# Side-chain edits in a minibinder against alkylmercury lyase

The target is alkylmercury lyase from Actinomycetes.

Target sequence: MKVELLHIVGCPNTDVAEANARAALDALGFRAVPVELVTIRTEAEAVSTRFGGSPTILVDGVDLFPTAPVRSLACRVYATRNGFAGAPTQEQIEAALRGASR

Starting binder: MMRLLEIEEDPDGTGTLRLRVQADGFPPFTVSARVEGDRANIISIQYKPGYVQLLDADKQAELVRFVQREYRRWRAAQ

Folding the sequences together gives this model.
């Protein structure tokens, strides 16, 4: 299993997304799986990487929270139980990982 | 005020909708929603960089109502 966190330069939500993904992986027993940061700097990179806006979490190259790919540098917010946030919660990532790893 | 520019279902039939929305004072943005029966539940929003904090609590509530209304209208027209 390969986990990638795609982000744009200066995204204020990258650190929170990374922390939440790390905590979710640890909670599920994937302590040896790294969260690999991938910086998207150009529109060509956005198109080639399945980038869905910053931050995007890919598991084995597939967006953990399916959405349309974007063709540009874009920001993304997620709907959470506490309203819209700049990153998915640990609990959302855990749930999505359970669905994806079956 | 919000205006629907485009609505379509994911072509593989997974129950995900994409809505392209125009709100006053913002560039158009994309809403992804999971469909569950009569309800469309927002999953995420994608928008241009530089539009930090596009939605306060009132705008979030307005968007939720807008998406639900447009989904019901779209579904009735299918």
């Amino acid at each position: 299993m390969k986990v990638e966190l795609l982000h744009i330069v200066g995204c204020p939500n990258t650190d929170v997304a990374e922390a939440n993904a790390r905590a979710a992986l640890d909670a599920l027993g994937f302590r040896a799986v790294p969260v690999e940061l991938v910086t998207i700097r150009t529109e060509a990179e956005a198109v080639s990487t399945r980038f869905g806006g910053s931050p995007t979490i890919l598991v084995d190259g597939v967006d953990l929270f399916p959405t349309a790919p974007v063709r540009s540098l874009a920001c993304r917010v997620y709907a959470t139980r506490n309203g819209f946030a700049g990153a998915p919660t640990q609990e959302q990532i855990e749930a999505a990982l359970r669905g994806a790893s079956r | 005020m919000m205006r629907l520019l485009e609505i379509e279902e994911d072509p593989d039939g997974t129950g995900t909708l994409r809505l392209r929305v125009q709100a006053d004072g913002f560039p158009p943005f994309t809403v992804s929603a999971r469909v569950e029966g009569d309800r469309a539940n927002i999953i995420s929003i994608q928008y241009k960089p530089g539009y930090v904090q596009l939605l306060d609590a009132d705008k979030q509530a307005e968007l939720v109502r807008f998406v639900q209304r447009e989904y019901r209208r779209w579904r009735a027209a299918q």

Every structure and every change in binding described here is predicted, not measured.

## 1. I42V + L55S

The binder's I42 sits in strand 4 and L55 in a loop; their contacts are unknown because the starting design cannot be placed reliably on the target. The predicted consequence of I42V + L55S for complex formation is no real difference. The mutant's placement is also uncertain, so it says little about either position. The start remains the parent, the design on which edits are made.

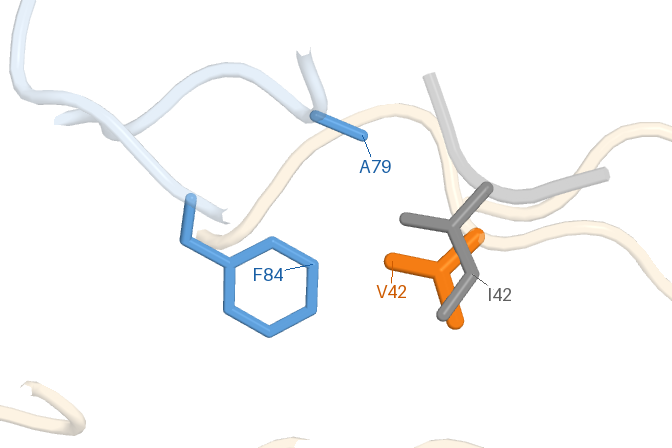
I42V near target A79 and F84, with the old side chain gray, the new one orange and target residues blue. Here and below, any dashes link polar atoms that lie close in one sampled model; the discussion ignores those that don't recur across predictions.

## 2. Q60L

Q60, in the binder's helix 2, likewise has no assignable contacts. As a result of Q60L, predicted affinity is neither gained nor lost. The leucine touches target F84, but this nonpolar contact is apparently not enough to help, and the parent stays.

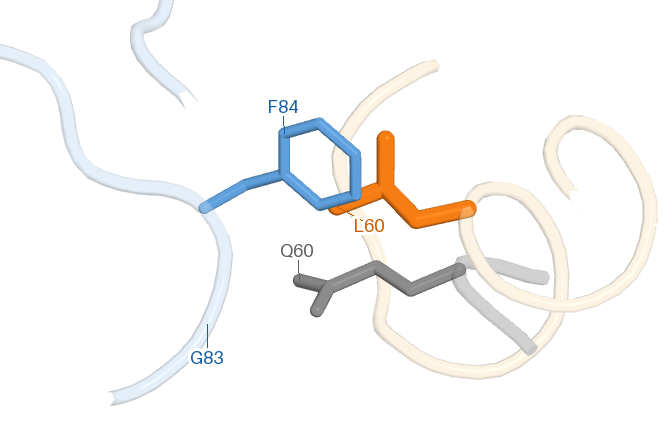
Q60L beside target G83 and F84.

## 3. D10L

D10 is a charged binder loop residue, again without a known partner. The predicted effect of D10L on binding, judged against the parent, is a large improvement. L10 lies against T67 and A68 in a target loop. Leucine probably suits their methyl groups, whereas aspartate would have to shed water with no opposite charge to compensate. This mutant becomes the parent.

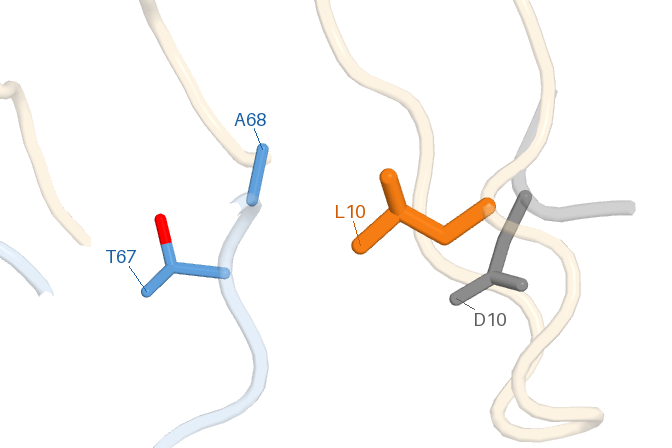
D10L beside target T67 and A68.

## 4. S44T

In strand 4, the binder's S44 hydrogen-bonds to target R76 and touches both R76 and Y78. With S44T, predicted binding weakens. Threonine still touches both, but its hydrogen bond goes to target T67, and binder T16 loses target P66. The added methyl group may turn the hydroxyl away from its better partner. S44 stays.

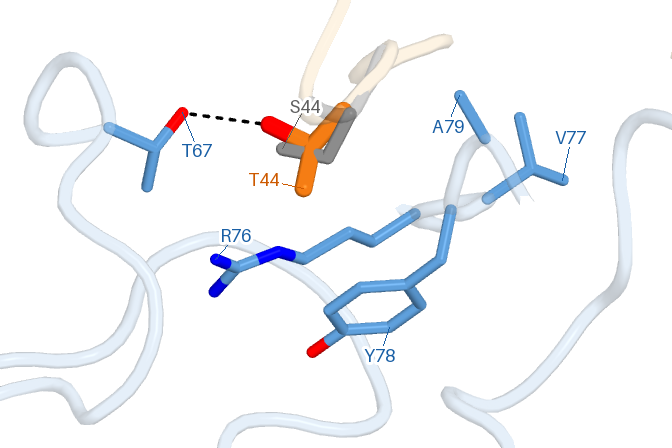
S44T among target T67, R76 and Y78.

## 5. D12S + P49G

The binder's loop residue D12 grazes target P66, while P49 in helix 1 rests against target L73, A74 and C75. The D12S + P49G mutant loses predicted affinity. S12 has no stable contact, G49 only brushes C75, and binder T16 and L55 lose target P66 and V77, respectively. Removing proline's rigid, nonpolar ring is a plausible cause, although the two edits cannot be separated. Neither is kept.

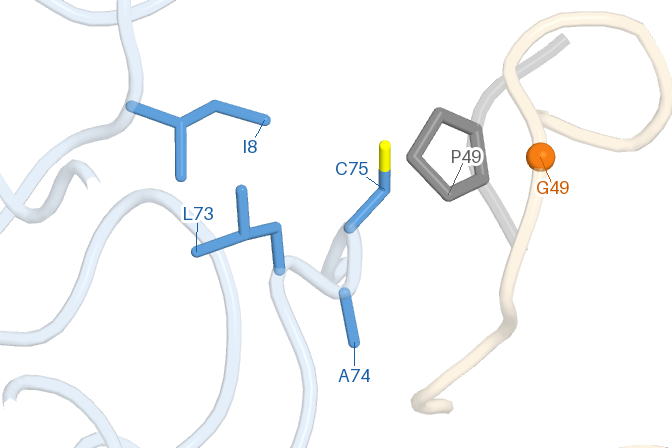
P49G near target L73, A74 and C75.

## 6. I45V + L55F

The binder's I45, in strand 4, makes a backbone hydrogen bond with target V77 and touches V77 and F84; its loop residue L55 also touches V77. In silico, I45V + L55F looks like an upgrade. V45 retains the isoleucine's contacts, and F55 reaches both V77 and F84. The ring may cover this hydrophobic patch better, with valine leaving it room, but neither edit can take sole credit. Both enter the parent.

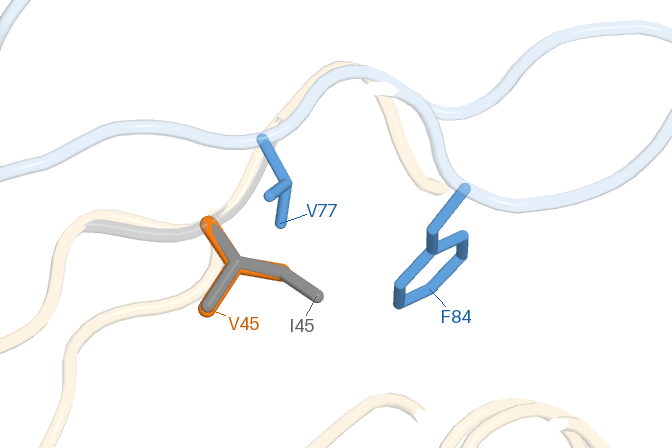
I45V beside target V77 and F84.

## 7. Q46N

From strand 4, the binder's Q46 hydrogen-bonds to target T67 and the backbones of G52 and A68, and lies against G52 and V70. For complex formation, the computed consequence of Q46N is a loss. Asparagine keeps the G52 and T67 bonds and the V70 contact but misses A68, while binder P49 loses target L73 and A74. The shorter amide probably cannot bridge the target's loops as well. Q46 stays.

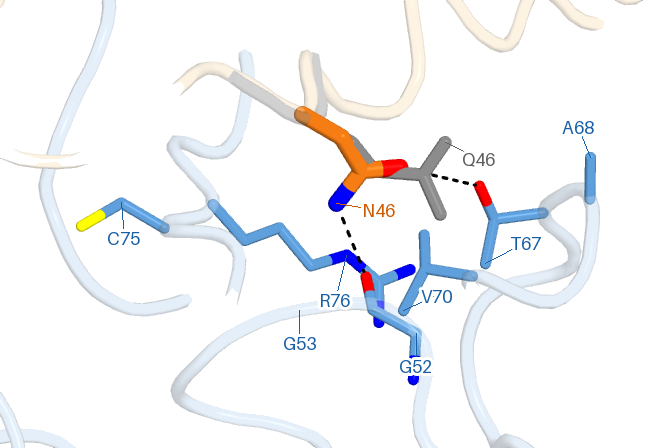
Q46N among target G52, T67, A68 and V70.

## 8. T16V

T16, in the binder's strand 2, rests on target P66. After T16V, modelled affinity is essentially unchanged. Valine has nearly the same shape and makes the same contact, suggesting that the threonine hydroxyl matters little here. The parent keeps T16.

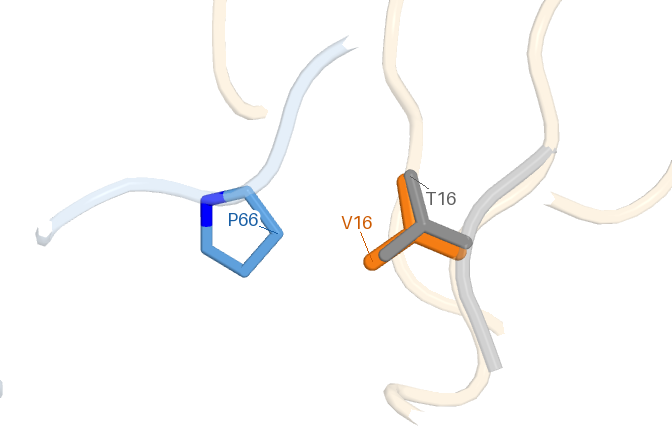
T16V beside target P66.

## 9. Q46D

This edit puts an acid in place of the binder glutamine that links target G52, T67 and A68. Relative to the parent, the effect of Q46D is a large reduction in predicted binding. D46 touches only target V70, with all of glutamine's hydrogen bonds gone. Binder S32 gains a bond to the target's A68 backbone, but binder T16 and P49 lose target P66 and A74, respectively. The likely trouble is that aspartate is short, charged and unable to donate hydrogen bonds to backbone carbonyls. The edit is dropped.

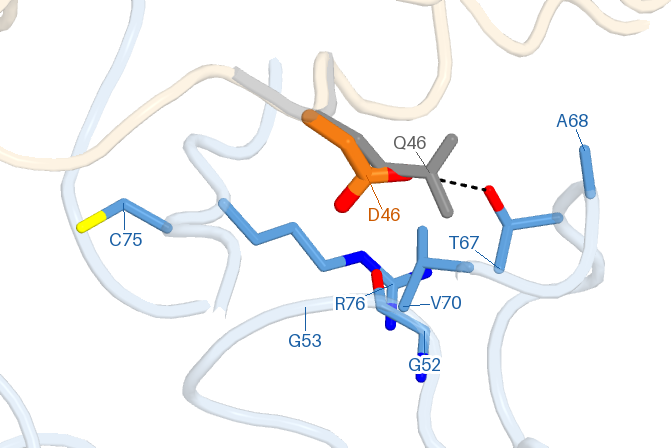
Q46D among target G52, T67, A68 and V70.

## 10. V45F

The binder's V45 pairs with the backbone of target V77 and touches V77 and F84. With V45F, modelled binding weakens sharply. F45 keeps those contacts, although binder Q60 loses a hydrogen bond to the target's F84 backbone. The contacts hardly explain so large a drop; the ring may crowd a patch that binder F55 already covers. V45 stays.

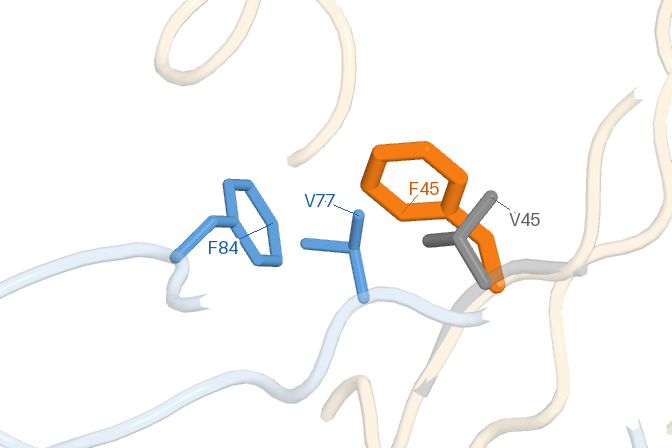
V45F beside target V77 and F84.

## 11. Q46H

Here a ring replaces the binder's flexible Q46, with its hydrogen bonds to target G52, T67 and A68. The Q46H mutant is predicted to lose affinity. Histidine touches target A68, V70 and A74 but makes none of those bonds, probably because its ring cannot place polar atoms where the amide does. The parent is unchanged.

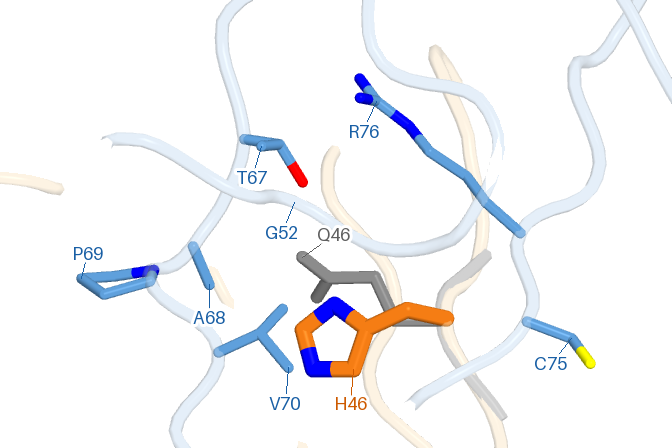
Q46H among target G52, T67, A68 and V70.

## 12. R18Y

R18, in the binder's strand 2, leans on target A68. Checked computationally, R18Y looks like a downgrade. Tyrosine touches target T67 and A68 and hydrogen-bonds to the T67 backbone, but binder L10 loses A68. The ring may compete with L10 for the same surface, so that its new contacts cost more than they return. R18 stays.

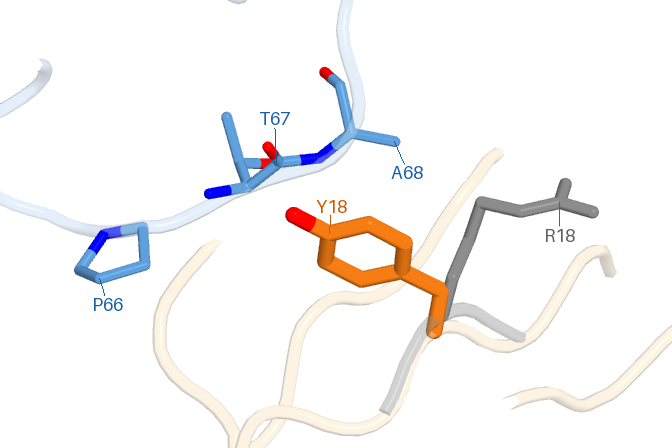
R18Y near target P66, T67 and A68.

## 13. Y47L

The binder's Y47, in strand 4, makes a backbone hydrogen bond with target C75 and lies across C75, R76 and V77. The expected consequence of Y47L for complex formation is a gain. L47 keeps only the backbone bond, while binder V52 now meets target C75 and binder V64 meets target F84. Binder V45 loses its packing against V77 and F84, and binder Q60 its bond to the F84 backbone. Removing the bulky ring may let the binder's helices settle closer, though the contacts alone leave this open. This mutant becomes the parent.

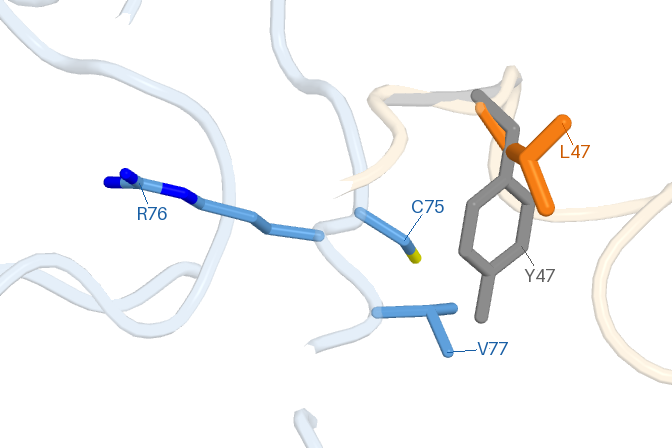
Y47L beside target C75, R76 and V77.

## 14. I43F + Q60Y

In strand 4, binder I43 touches target F65 and pairs with the A79 backbone; in helix 2, binder Q60 touches target F84. Judged against the parent, I43F + Q60Y brings a large reduction in computed binding. The mutant can no longer be positioned reliably on the target. Either ring, or both, may be too large for its site, but there are no dependable contacts to show which. Neither edit is kept.

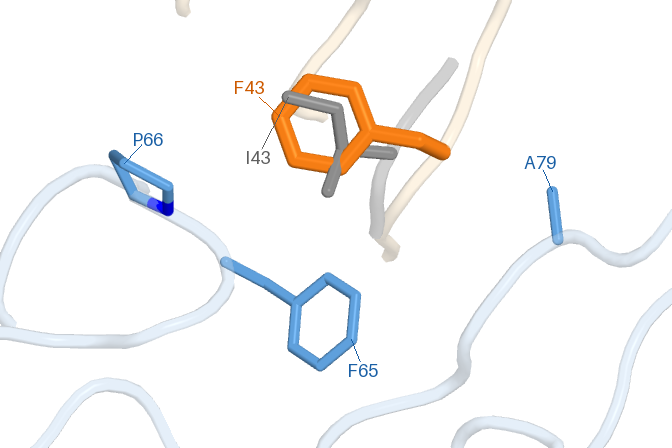
I43F near target F65, P66 and A79.

## 15. D12L + I42V

The binder's D12 lightly brushes target P66, and its I42 sits against target A79 and F84. With D12L + I42V, binding is predicted to weaken. V42 keeps both partners, L12 finds no lasting contact, and binder T14 loses P66. A shifted binder loop or looser packing by the smaller valine could be responsible, and this pair cannot distinguish them. The parent stays.

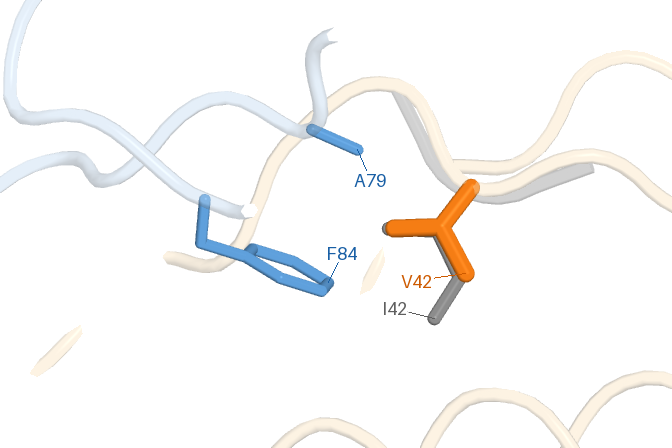
I42V beside target A79 and F84.

## 16. Q60V

This edit shortens the binder's Q60, which lies against target F84. The Q60V mutant loses modelled affinity. Valine still touches F84, and binder V45 regains its packing with target V77 and F84, but binder V64 loses F84. Valine branches close to the backbone, which tends to suit helices poorly and may alter how helix 2 sits. Q60 stays.

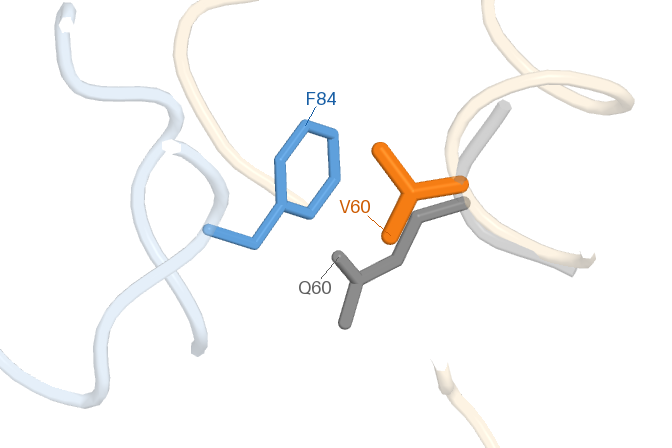
Q60V beside target F84.

## 17. V45W

In this parent, binder V45 meets the target only through its backbone bond with V77. In silico, V45W looks like a major downgrade. Tryptophan keeps that bond and touches target V77 and F84, while binder F55 loses both. As with phenylalanine here, a large ring probably crowds out its neighbours. The edit is dropped.

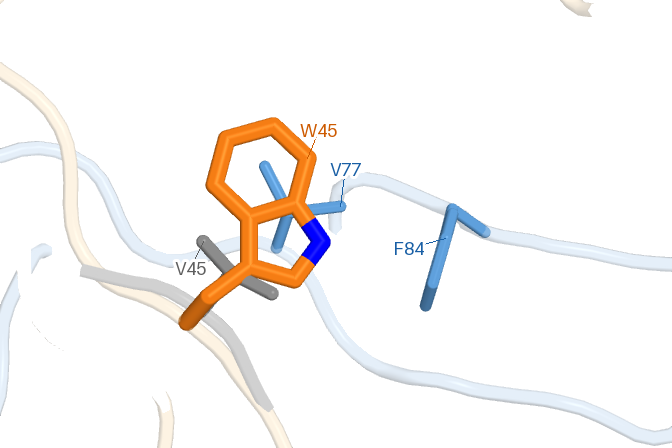
V45W beside target V77 and F84.

## The final design

The best design overall carries D10L + I45V + Y47L + L55F. It is predicted to bind far better than the start, with a confidently modelled interface.

Final binder: MMRLLEIEELPDGTGTLRLRVQADGFPPFTVSARVEGDRANIISVQLKPGYVQLFDADKQAELVRFVQREYRRWRAAQ

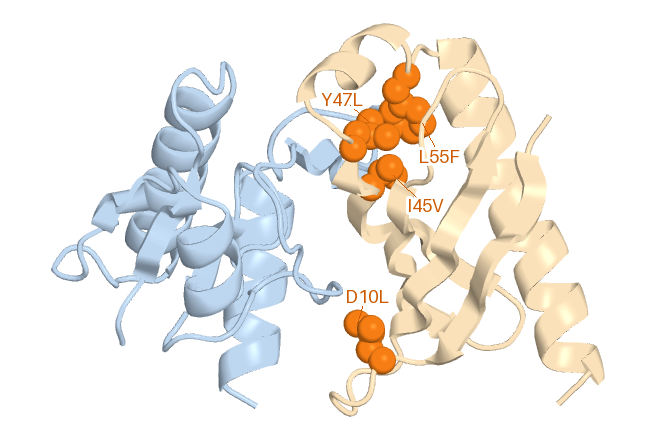
The whole final complex, with the target pale blue, the binder pale orange and side chains that differ from the start as orange spheres.

## What this target wants from a binder

The predictions favor a binder strand that pairs with the target's own, through backbone hydrogen bonds from binder positions 43, 45 and 47 to target A79, V77 and C75. Moderate aliphatic side chains suit these sites: isoleucine at 43, valine at 45 and leucine at 47. Between them, the favored polar residues are specific. Serine at 44 bonds to target R76, and glutamine at 46 has the reach to link target G52, T67 and A68.

Around this strand, the predictions favor nonpolar cover. Leucine at binder position 10, against target T67 and A68, gives the largest predicted gain. Binder F55 covers target V77 and F84, though its benefit is seen only together with I45V. Binder I42, Q60 and V64 also surround F84, and binder P49 rests on target L73 through C75. At binder position 16, threonine and valine serve about equally.

The predictions argue against aromatic bulk at binder position 45, a shorter, acidic or ring-shaped residue at 46, threonine at 44, tyrosine at 18 and valine at 60. Glycine at 49, phenylalanine at 43, tyrosine at 60, valine at 42 and replacements for D12 are suspect only on the evidence of paired edits. A new contact is best judged alongside what its neighbours lose, since several side chains here touch more of the target yet lower predicted affinity.